# Substitutions in a nanobody against MJ0365

The target is the uncharacterized protein MJ0365 from Methanocaldococcus jannaschii.

Target sequence: MAKAIIDIETTGLNPMEHRIVAIGVKLGDRDIILMDESEYYLLVNFWDTVEKEGIEKIIGFNIDFDWQFLKLRSLYHRLKIKHFRKYQGRVDLRQILNGSGGQYRKGTKLVDYCRFLGIDVPEDDANGSEIPELWEKFEEEGDEEAKRKICEHLKRDLERTWELYKILVDCGLIEE

Starting nanobody, numbered sequentially along the chain: DVQLVESGGGLVQPGGSLRLSCAASGFTSDDYSVGWFRQAPGKEREFIGAIFLSSNKTYYEVSEKGRFTISRDNSKNTLYLQMNSLRPEDTAVYYCAARAKYRSYKDWKYWGQGTLVTVSS

Structure prediction before any mutation:
């Protein structure tokens, strides 16, 4: 029974208007990066990976965003899915860290917590807002460097999320 | 290296059925899909469906559901395409192909020689 860090890259924020362009799956020290010009084959590969690896729990920073995309885009393509139910199958690091009771620090990002906790965040790190433009360069112009930049951004966010997760487990904020 | 050999093509009447076979060998891991394409005269090659070697999960081109079924004999590394309710429009050369699981859907690196299916009265 495995758990995975999940992160996605999209062309926008609304799954009814935008597509997933990349999916990162981190299984301990192993990364699986899925990118495809076809969203259908991207999702087919993702769901096969979930089955092959026996993934029962997904973990992420604001994982409900990723789950909504995975769910609705898979529905659009009429694909069978595994339902990762809230709390039982999804662990949201942002929810755990931001707290409750109306005293939230809105807008706090993964990188902000990483800097606070001493997890490496290089100054020249690409941000997620660049992803739609990088994808367009790859898709329309065959820009392989743009594809590489998307892949590296995704790998870095997987590692950051994993490091954050480990700290939260070690400190007792998450029970494994 | 990966080798793919199709068989089972031939002449069949409209409404008939035919099962194609693909003998697949030489995989060094189970991180591949093996699948079927077809190419009718004067048309571009089109994807029918495939199976993941790792899980035996099948997937089909979005519009291609119902009449064609992909299956695999795990003991023989043989992939099958069962074609039912055949129509003259299904006349084509049928190809078995393989790609690495995490590659682009356009990156089908390994191909068989093809087997001709003719649907005619």

All structures and outcomes here are computed predictions, and none has been tested at the bench.

## Lys101 to Arg

Binder Lys101 sits in CDR3, with unknown contacts because the starting nanobody cannot be placed reliably on the target. With Arg here, the design is a weaker predicted hit than the parent sequence. Its placement is also uncertain, so no contacts explain the drop. Lys101 stays.

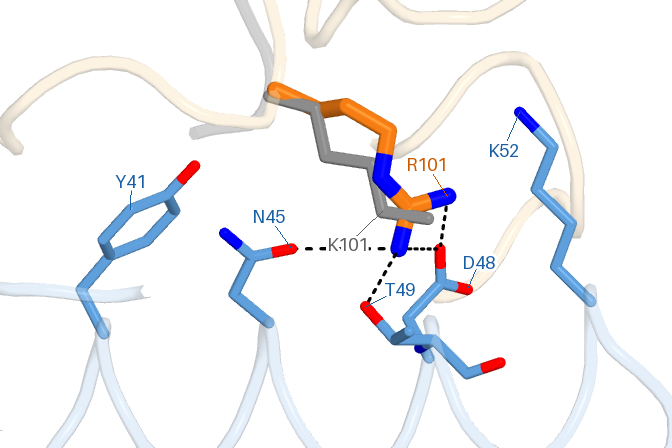
Lys101 to Arg near target Asn45, Asp48 and Thr49, with the old side chain gray, the new one orange and target residues blue. In every panel, a dashed line is a polar contact in that particular model; the description keeps to bonds found in a majority of the models.

## Lys57 to Arg

Binder Lys57, in CDR2, likewise has no assignable contacts. Under the substitution to Arg, predicted affinity goes up. Arg57 lies against target Trp47 and Glu51, forms a salt bridge with Glu51 and hydrogen bonds to the backbone of target Lys80. Its broad guanidinium group probably bridges these partners more easily than lysine's amine. This design becomes the parent sequence.

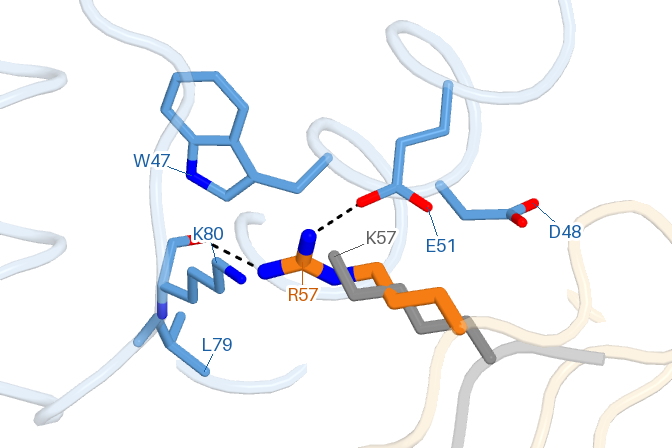
Lys57 to Arg, with target Trp47, Glu51 and Lys80.

## Arg57 to Ile

Binder Arg57, which links target Trp47, Glu51 and Lys80, is changed to Ile. The modelled outcome for binding is essentially no change. Ile57 only rests against target Glu51. Elsewhere, binder Ser55 meets target Glu51 and binder Arg99 hydrogen bonds to target Asn45, while binder Ser104 loses its bond to target Glu37. The gains may offset the losses. Arg57 is kept.

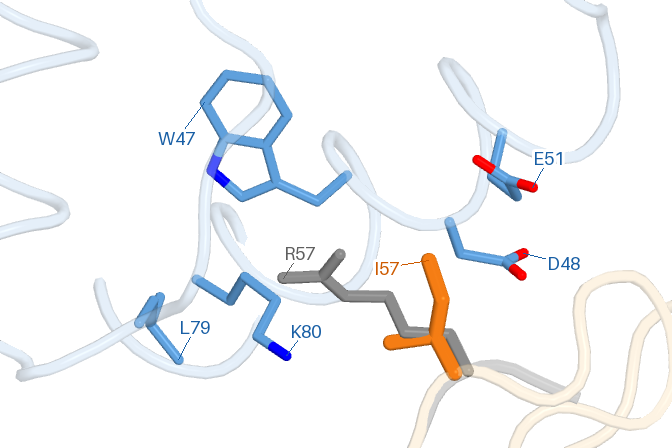
Arg57 to Ile, with target Trp47, Glu51 and Lys80.

## Asp30 to Arg, Phe52 to Tyr and Arg57 to His

In CDR1, Asp30 pairs with target Lys52. In CDR2, Phe52 covers target Val44, Asn45 and Asp48, and Arg57 holds target Trp47, Glu51 and Lys80. The predicted consequence of substituting Arg, Tyr and His, respectively, is greatly weakened binding. No reliable pose remains. Putting Arg opposite a lysine could cause repulsion, but no single substitution can be blamed. All three are dropped.

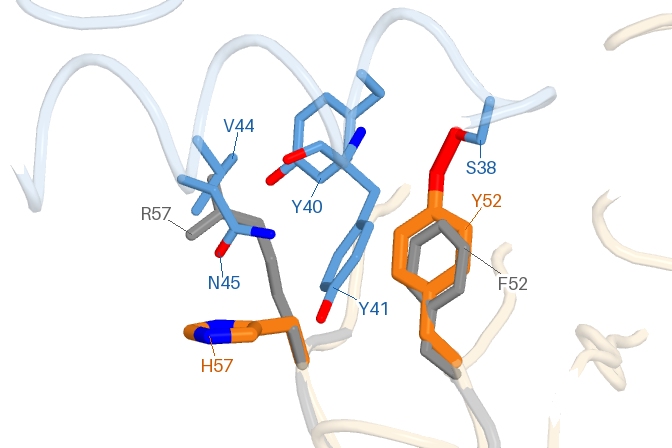
Arg57 to His and Phe52 to Tyr, with the old binder laid onto the new pose near target Tyr40, Tyr41 and Val44.

## Ser104 to Tyr

Ser104 in CDR3 hydrogen bonds to target Glu37. The binder with Tyr here is a far weaker predicted hit than the parent sequence. It has no dependable placement, so the idea that the ring is too bulky beside this target loop is only a guess. Ser104 stays.

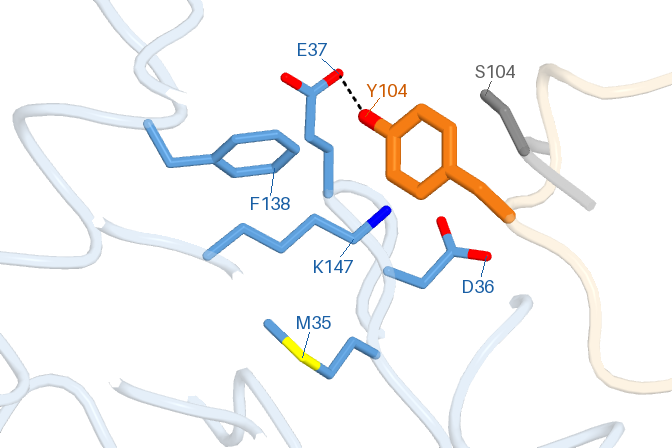
Ser104 to Tyr, with target Met35, Asp36 and Glu37.

## Ser55 to Thr, Arg99 to Lys and Ala100 to Ser

Ser55 in CDR2 hydrogen bonds to target Asp48. In CDR3, Arg99 forms a salt bridge with target Asp36 and leans on target Tyr41, while Ala100 has no consistent partner. Under substitution to Thr, Lys and Ser, respectively, computed affinity goes up sharply.

Thr55 keeps the hydrogen bond and also fits against target Asp48, Glu51 and Lys52, plausibly through its extra methyl group. Lys99 gives up the salt bridge and hydrogen bonds to target Tyr41, which Ser100 only grazes. Binder Phe52 and the Lys101 backbone also gain contact with that tyrosine. A closer fit along the target helix may explain the gain, though the credit cannot be divided. All three enter the parent sequence.

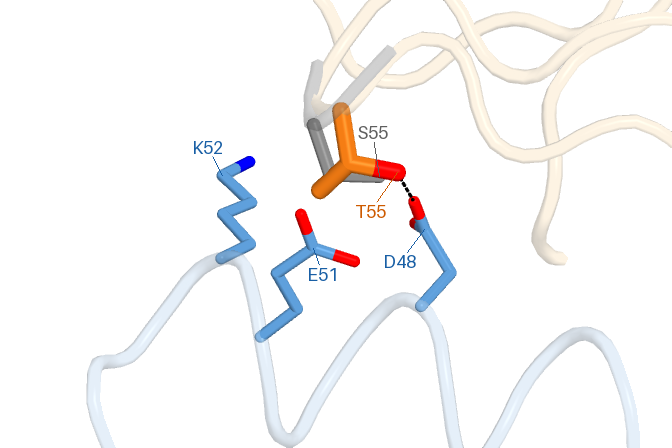
Ser55 to Thr, with target Asp48, Glu51 and Lys52.

## Arg57 to Ile alongside Thr55, Lys99 and Ser100

Binder Arg57 now lies on target Trp47 and Asp48, still bonding to target Glu51 and Lys80. It is again changed to Ile, and the predicted outcome is a decline in binding. Ile57 touches target Asp48 and Glu51 but makes neither polar link. This time no compensating contacts appear, which may be why a previously neutral substitution has a cost. Arg57 stays.

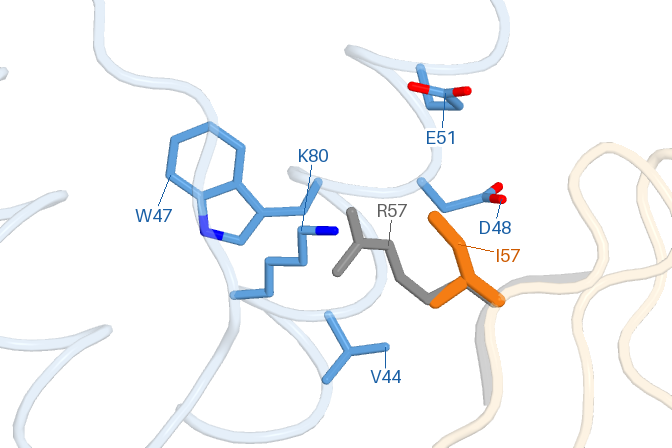
Arg57 to Ile, with target Trp47, Asp48, Glu51 and Lys80.

## Phe52 to Ile

Binder Phe52 spans target Tyr41, Val44, Asn45 and Asp48. The expected consequence of Ile here is weakened binding. Ile52 reaches only target Asp48, and surrounding hydrogen bonds rearrange, with both gains and losses. A smaller, branched side chain apparently cannot cover the helix as the flat ring does. Phe52 is retained.

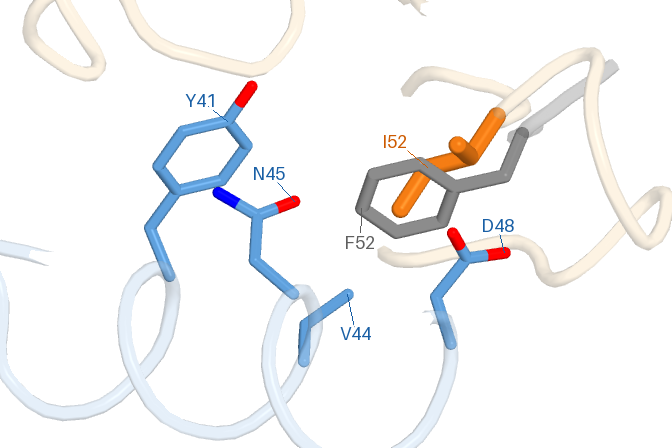
Phe52 to Ile, with target Tyr41, Val44, Asn45 and Asp48.

## Arg103 to Glu

Arg103 in CDR3 just brushes target Asp36 and Tyr41. With Glu, the binder is predicted to be a hit comparable to the parent sequence. Glu103 makes the same faint contacts. Tolerance of a reversed charge suggests that this side chain mostly faces solvent. The parent sequence keeps Arg103.

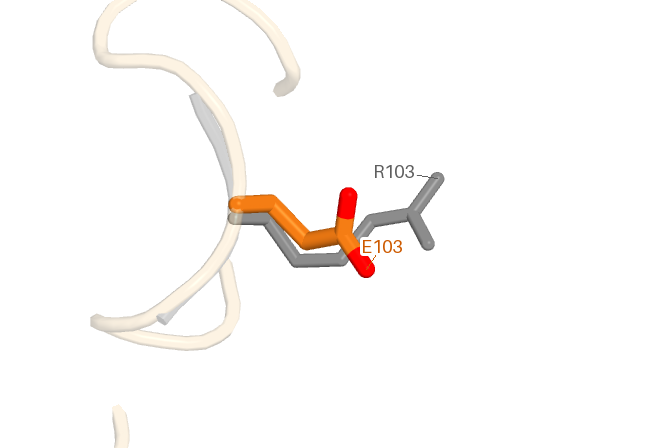
Arg103 to Glu, with no target residue close enough to draw.

## Tyr105 to Trp

Tyr105 in CDR3 sits against target Asp36, Glu37, Ser38 and Tyr41, and its backbone hydrogen bonds to Asp36. Under the substitution to Trp, modelled affinity goes down. Trp105 keeps all of these except Glu37, but binder Arg57, Tyr60 and Ser104 lose hydrogen bonds to target Lys80, Tyr40 and Glu37, respectively. The larger ring may nudge the whole nanobody out of position. Tyr105 stays.

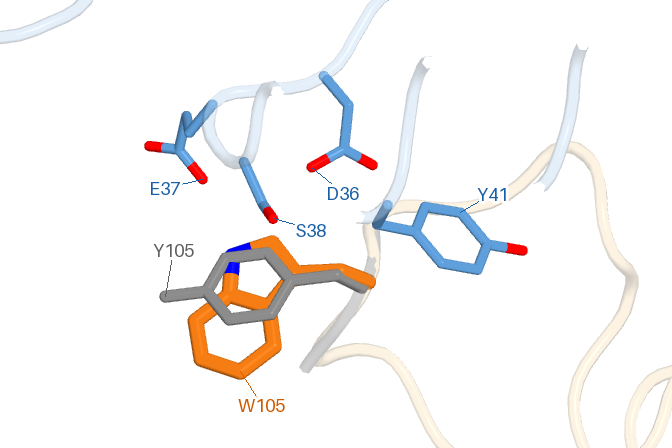
Tyr105 to Trp, with target Asp36, Glu37, Ser38 and Tyr41.

## Tyr102 to Leu

Tyr102 in CDR3, which rests on Leu34 in a target strand, is changed to Leu. The computed outcome is a decline in binding. Leu102 only skims target Leu34 and Asn45, and binder Thr55 loses its packing against target Asp48. Leucine is hydrophobic but probably too short to reach the strand well. Tyr102 is kept.

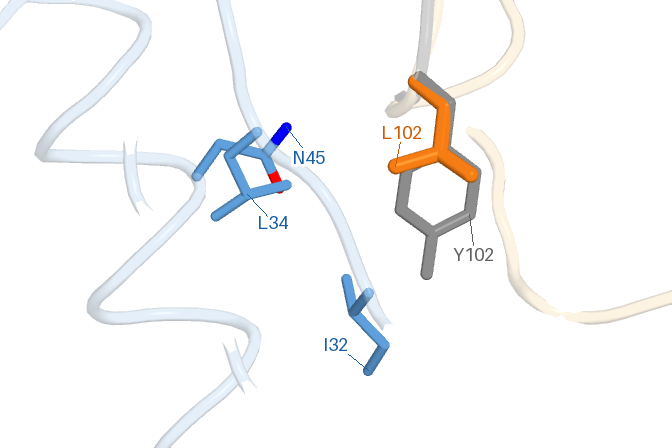
Tyr102 to Leu, with target Ile32, Leu34 and Asn45.

## Arg103 to Val

Binder Arg103, in marginal contact with target Asp36 and Tyr41, becomes Val. The predicted consequence is preserved binding. Val103 is just as peripheral, which likely explains the tolerance. Binder Thr55 loses packing against target Asp48, and binder Lys101 a hydrogen bond to target Asn45, without evident cost. The parent sequence is unchanged.

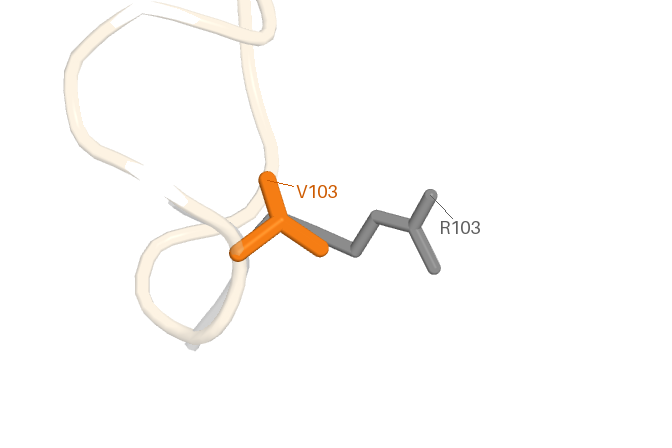
Arg103 to Val, with no target residue near enough to show.

## Arg103 to Ile

Ile now replaces binder Arg103 at the fringe of target Asp36 and Tyr41. This design is modelled as a hit on a par with the parent sequence. Ile103 hardly engages either residue. Binder Arg57 gains packing against target Val44, while binder Thr55 loses it against target Asp48. Position 103 seems indifferent to the charges and shapes tried, and Arg remains.

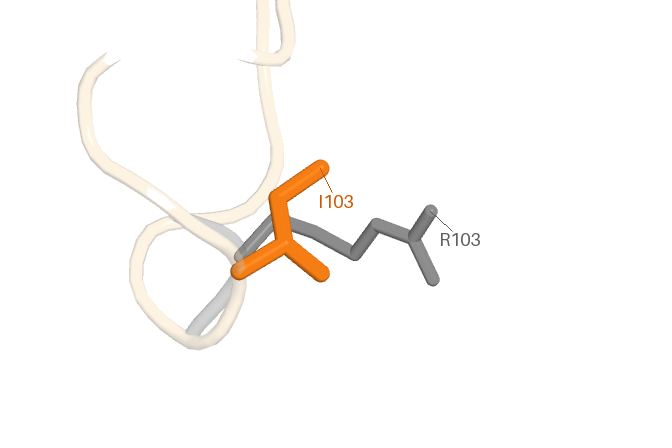
Arg103 to Ile, with no target residue within drawing range.

## Lys101 to Tyr

Binder Lys101 forms a salt bridge with target Asp48 and hydrogen bonds to target Asn45 and Thr49, while its backbone bonds to target Tyr41 and Asn45. Under the substitution to Tyr, predicted affinity falls steeply.

Tyr101 hydrogen bonds to target Asp48 and lies against it and target Lys52, but the old network is gone. Binder Ser54 also loses its bond to target Asp48, and new packing elsewhere does not make up the difference. Since Arg also fares worse in the starting sequence, lysine's slim shape probably matters along with its charge. Lys101 stays.

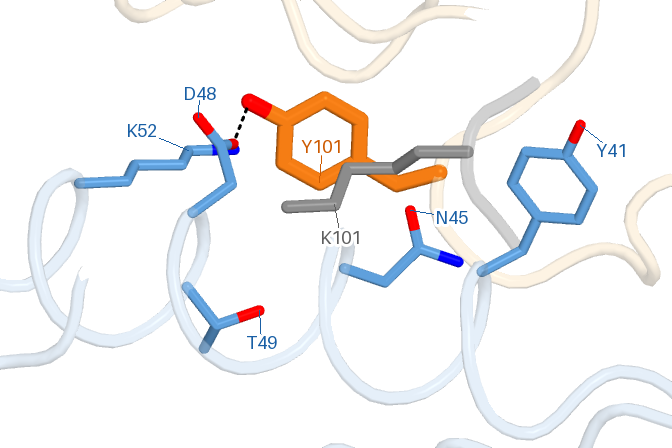
Lys101 to Tyr, with target Asn45, Asp48, Thr49 and Lys52.

## Thr55 to Trp

Binder Thr55, hydrogen bonded to target Asp48 and nestled against target Glu51 and Lys52, is changed to Trp. The expected outcome is a large decline in binding. Trp55 touches only target Glu51. The indole probably cannot fit where Ser or Thr offers a hydroxyl to target Asp48. Thr55 is retained.

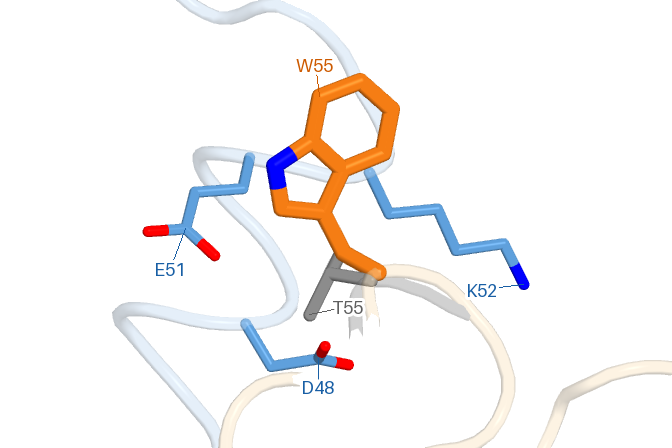
Thr55 to Trp, with target Asp48, Glu51 and Lys52.

## Ser33 to Val

Ser33 in CDR1 makes glancing contact with target Tyr41. The predicted consequence of Val here is strengthened binding. Val33 itself still only grazes that ring, but binder Lys99 now packs against it, and binder Arg57 against target Val44. The benefit may be indirect, with valine bracing the neighboring loops. This design becomes the parent sequence.

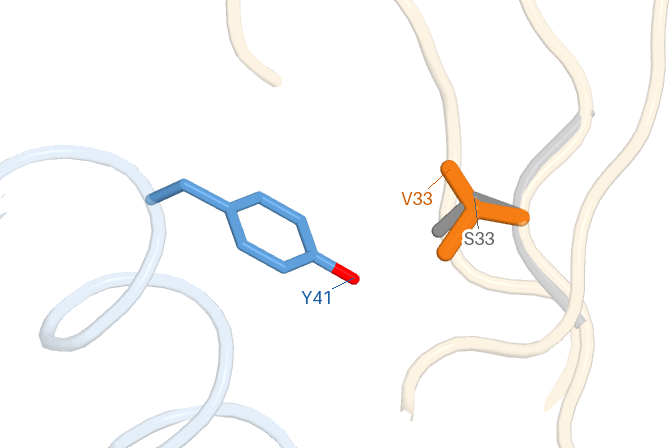
Ser33 to Val, with target Tyr41.

## Ser104 to Asn

Binder Ser104 hydrogen bonds to target Glu37. With Asn here, the binder is predicted to be a hit comparable to the parent sequence. Asn104 makes the same bond, suggesting that a compact polar residue suffices where Tyr does not. Ser104 stays.

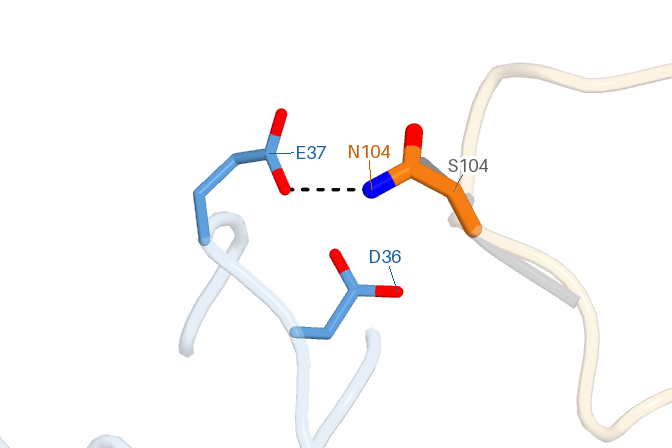
Ser104 to Asn, with target Asp36 and Glu37.

## What this target wants from a binder

The best design carries Ser33 to Val, Ser55 to Thr, Lys57 to Arg, Arg99 to Lys and Ala100 to Ser. It has a confidently modelled interface and is predicted to bind far better than the start.

Its sequence: DVQLVESGGGLVQPGGSLRLSCAASGFTSDDYVVGWFRQAPGKEREFIGAIFLSTNRTYYEVSEKGRFTISRDNSKNTLYLQMNSLRPEDTAVYYCAAKSKYRSYKDWKYWGQGTLVTVSS

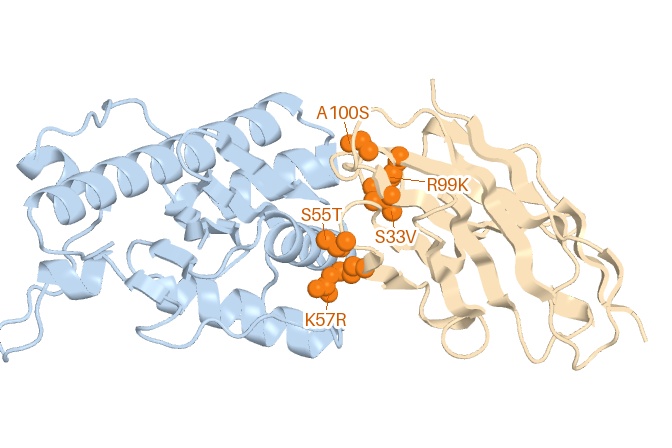
The whole final complex, with the target pale blue, the binder pale orange and side chains that differ from the start as orange spheres.

The predictions favor a close, partly polar fit along the target's helical stretch from Tyr40 to Lys52. Target Asp48 is a hub, taking a salt bridge from binder Lys101 and hydrogen bonds from the small hydroxyl-bearing binder residues Ser54 and Thr55. Binder Arg57 pairs with target Glu51, and binder Asp30 and Asp31 with target Lys52.

Aromatic rings supply much of the packing: binder Phe52 and Tyr59 on the helix, Tyr102 on target Ile32 and Leu34, and Tyr105 beside target Asp36 and Tyr41. The predictions also favor Val over Ser at binder position 33 and a compact polar residue at 104, while 103 accepts every substitution tried. The roles of binder Asp31, Ser54 and Tyr59 rest on contacts alone, and Thr55, Lys99 and Ser100 show their advantage over the starting residues only as a group.

In the binder, the predictions argue against bulky rings at 55, 101 and 104, Trp at 105, and trading the rings at 52 and 102 for smaller aliphatic side chains. Even Lys and Arg are not interchangeable: Arg is favored at 57 and Lys at 101.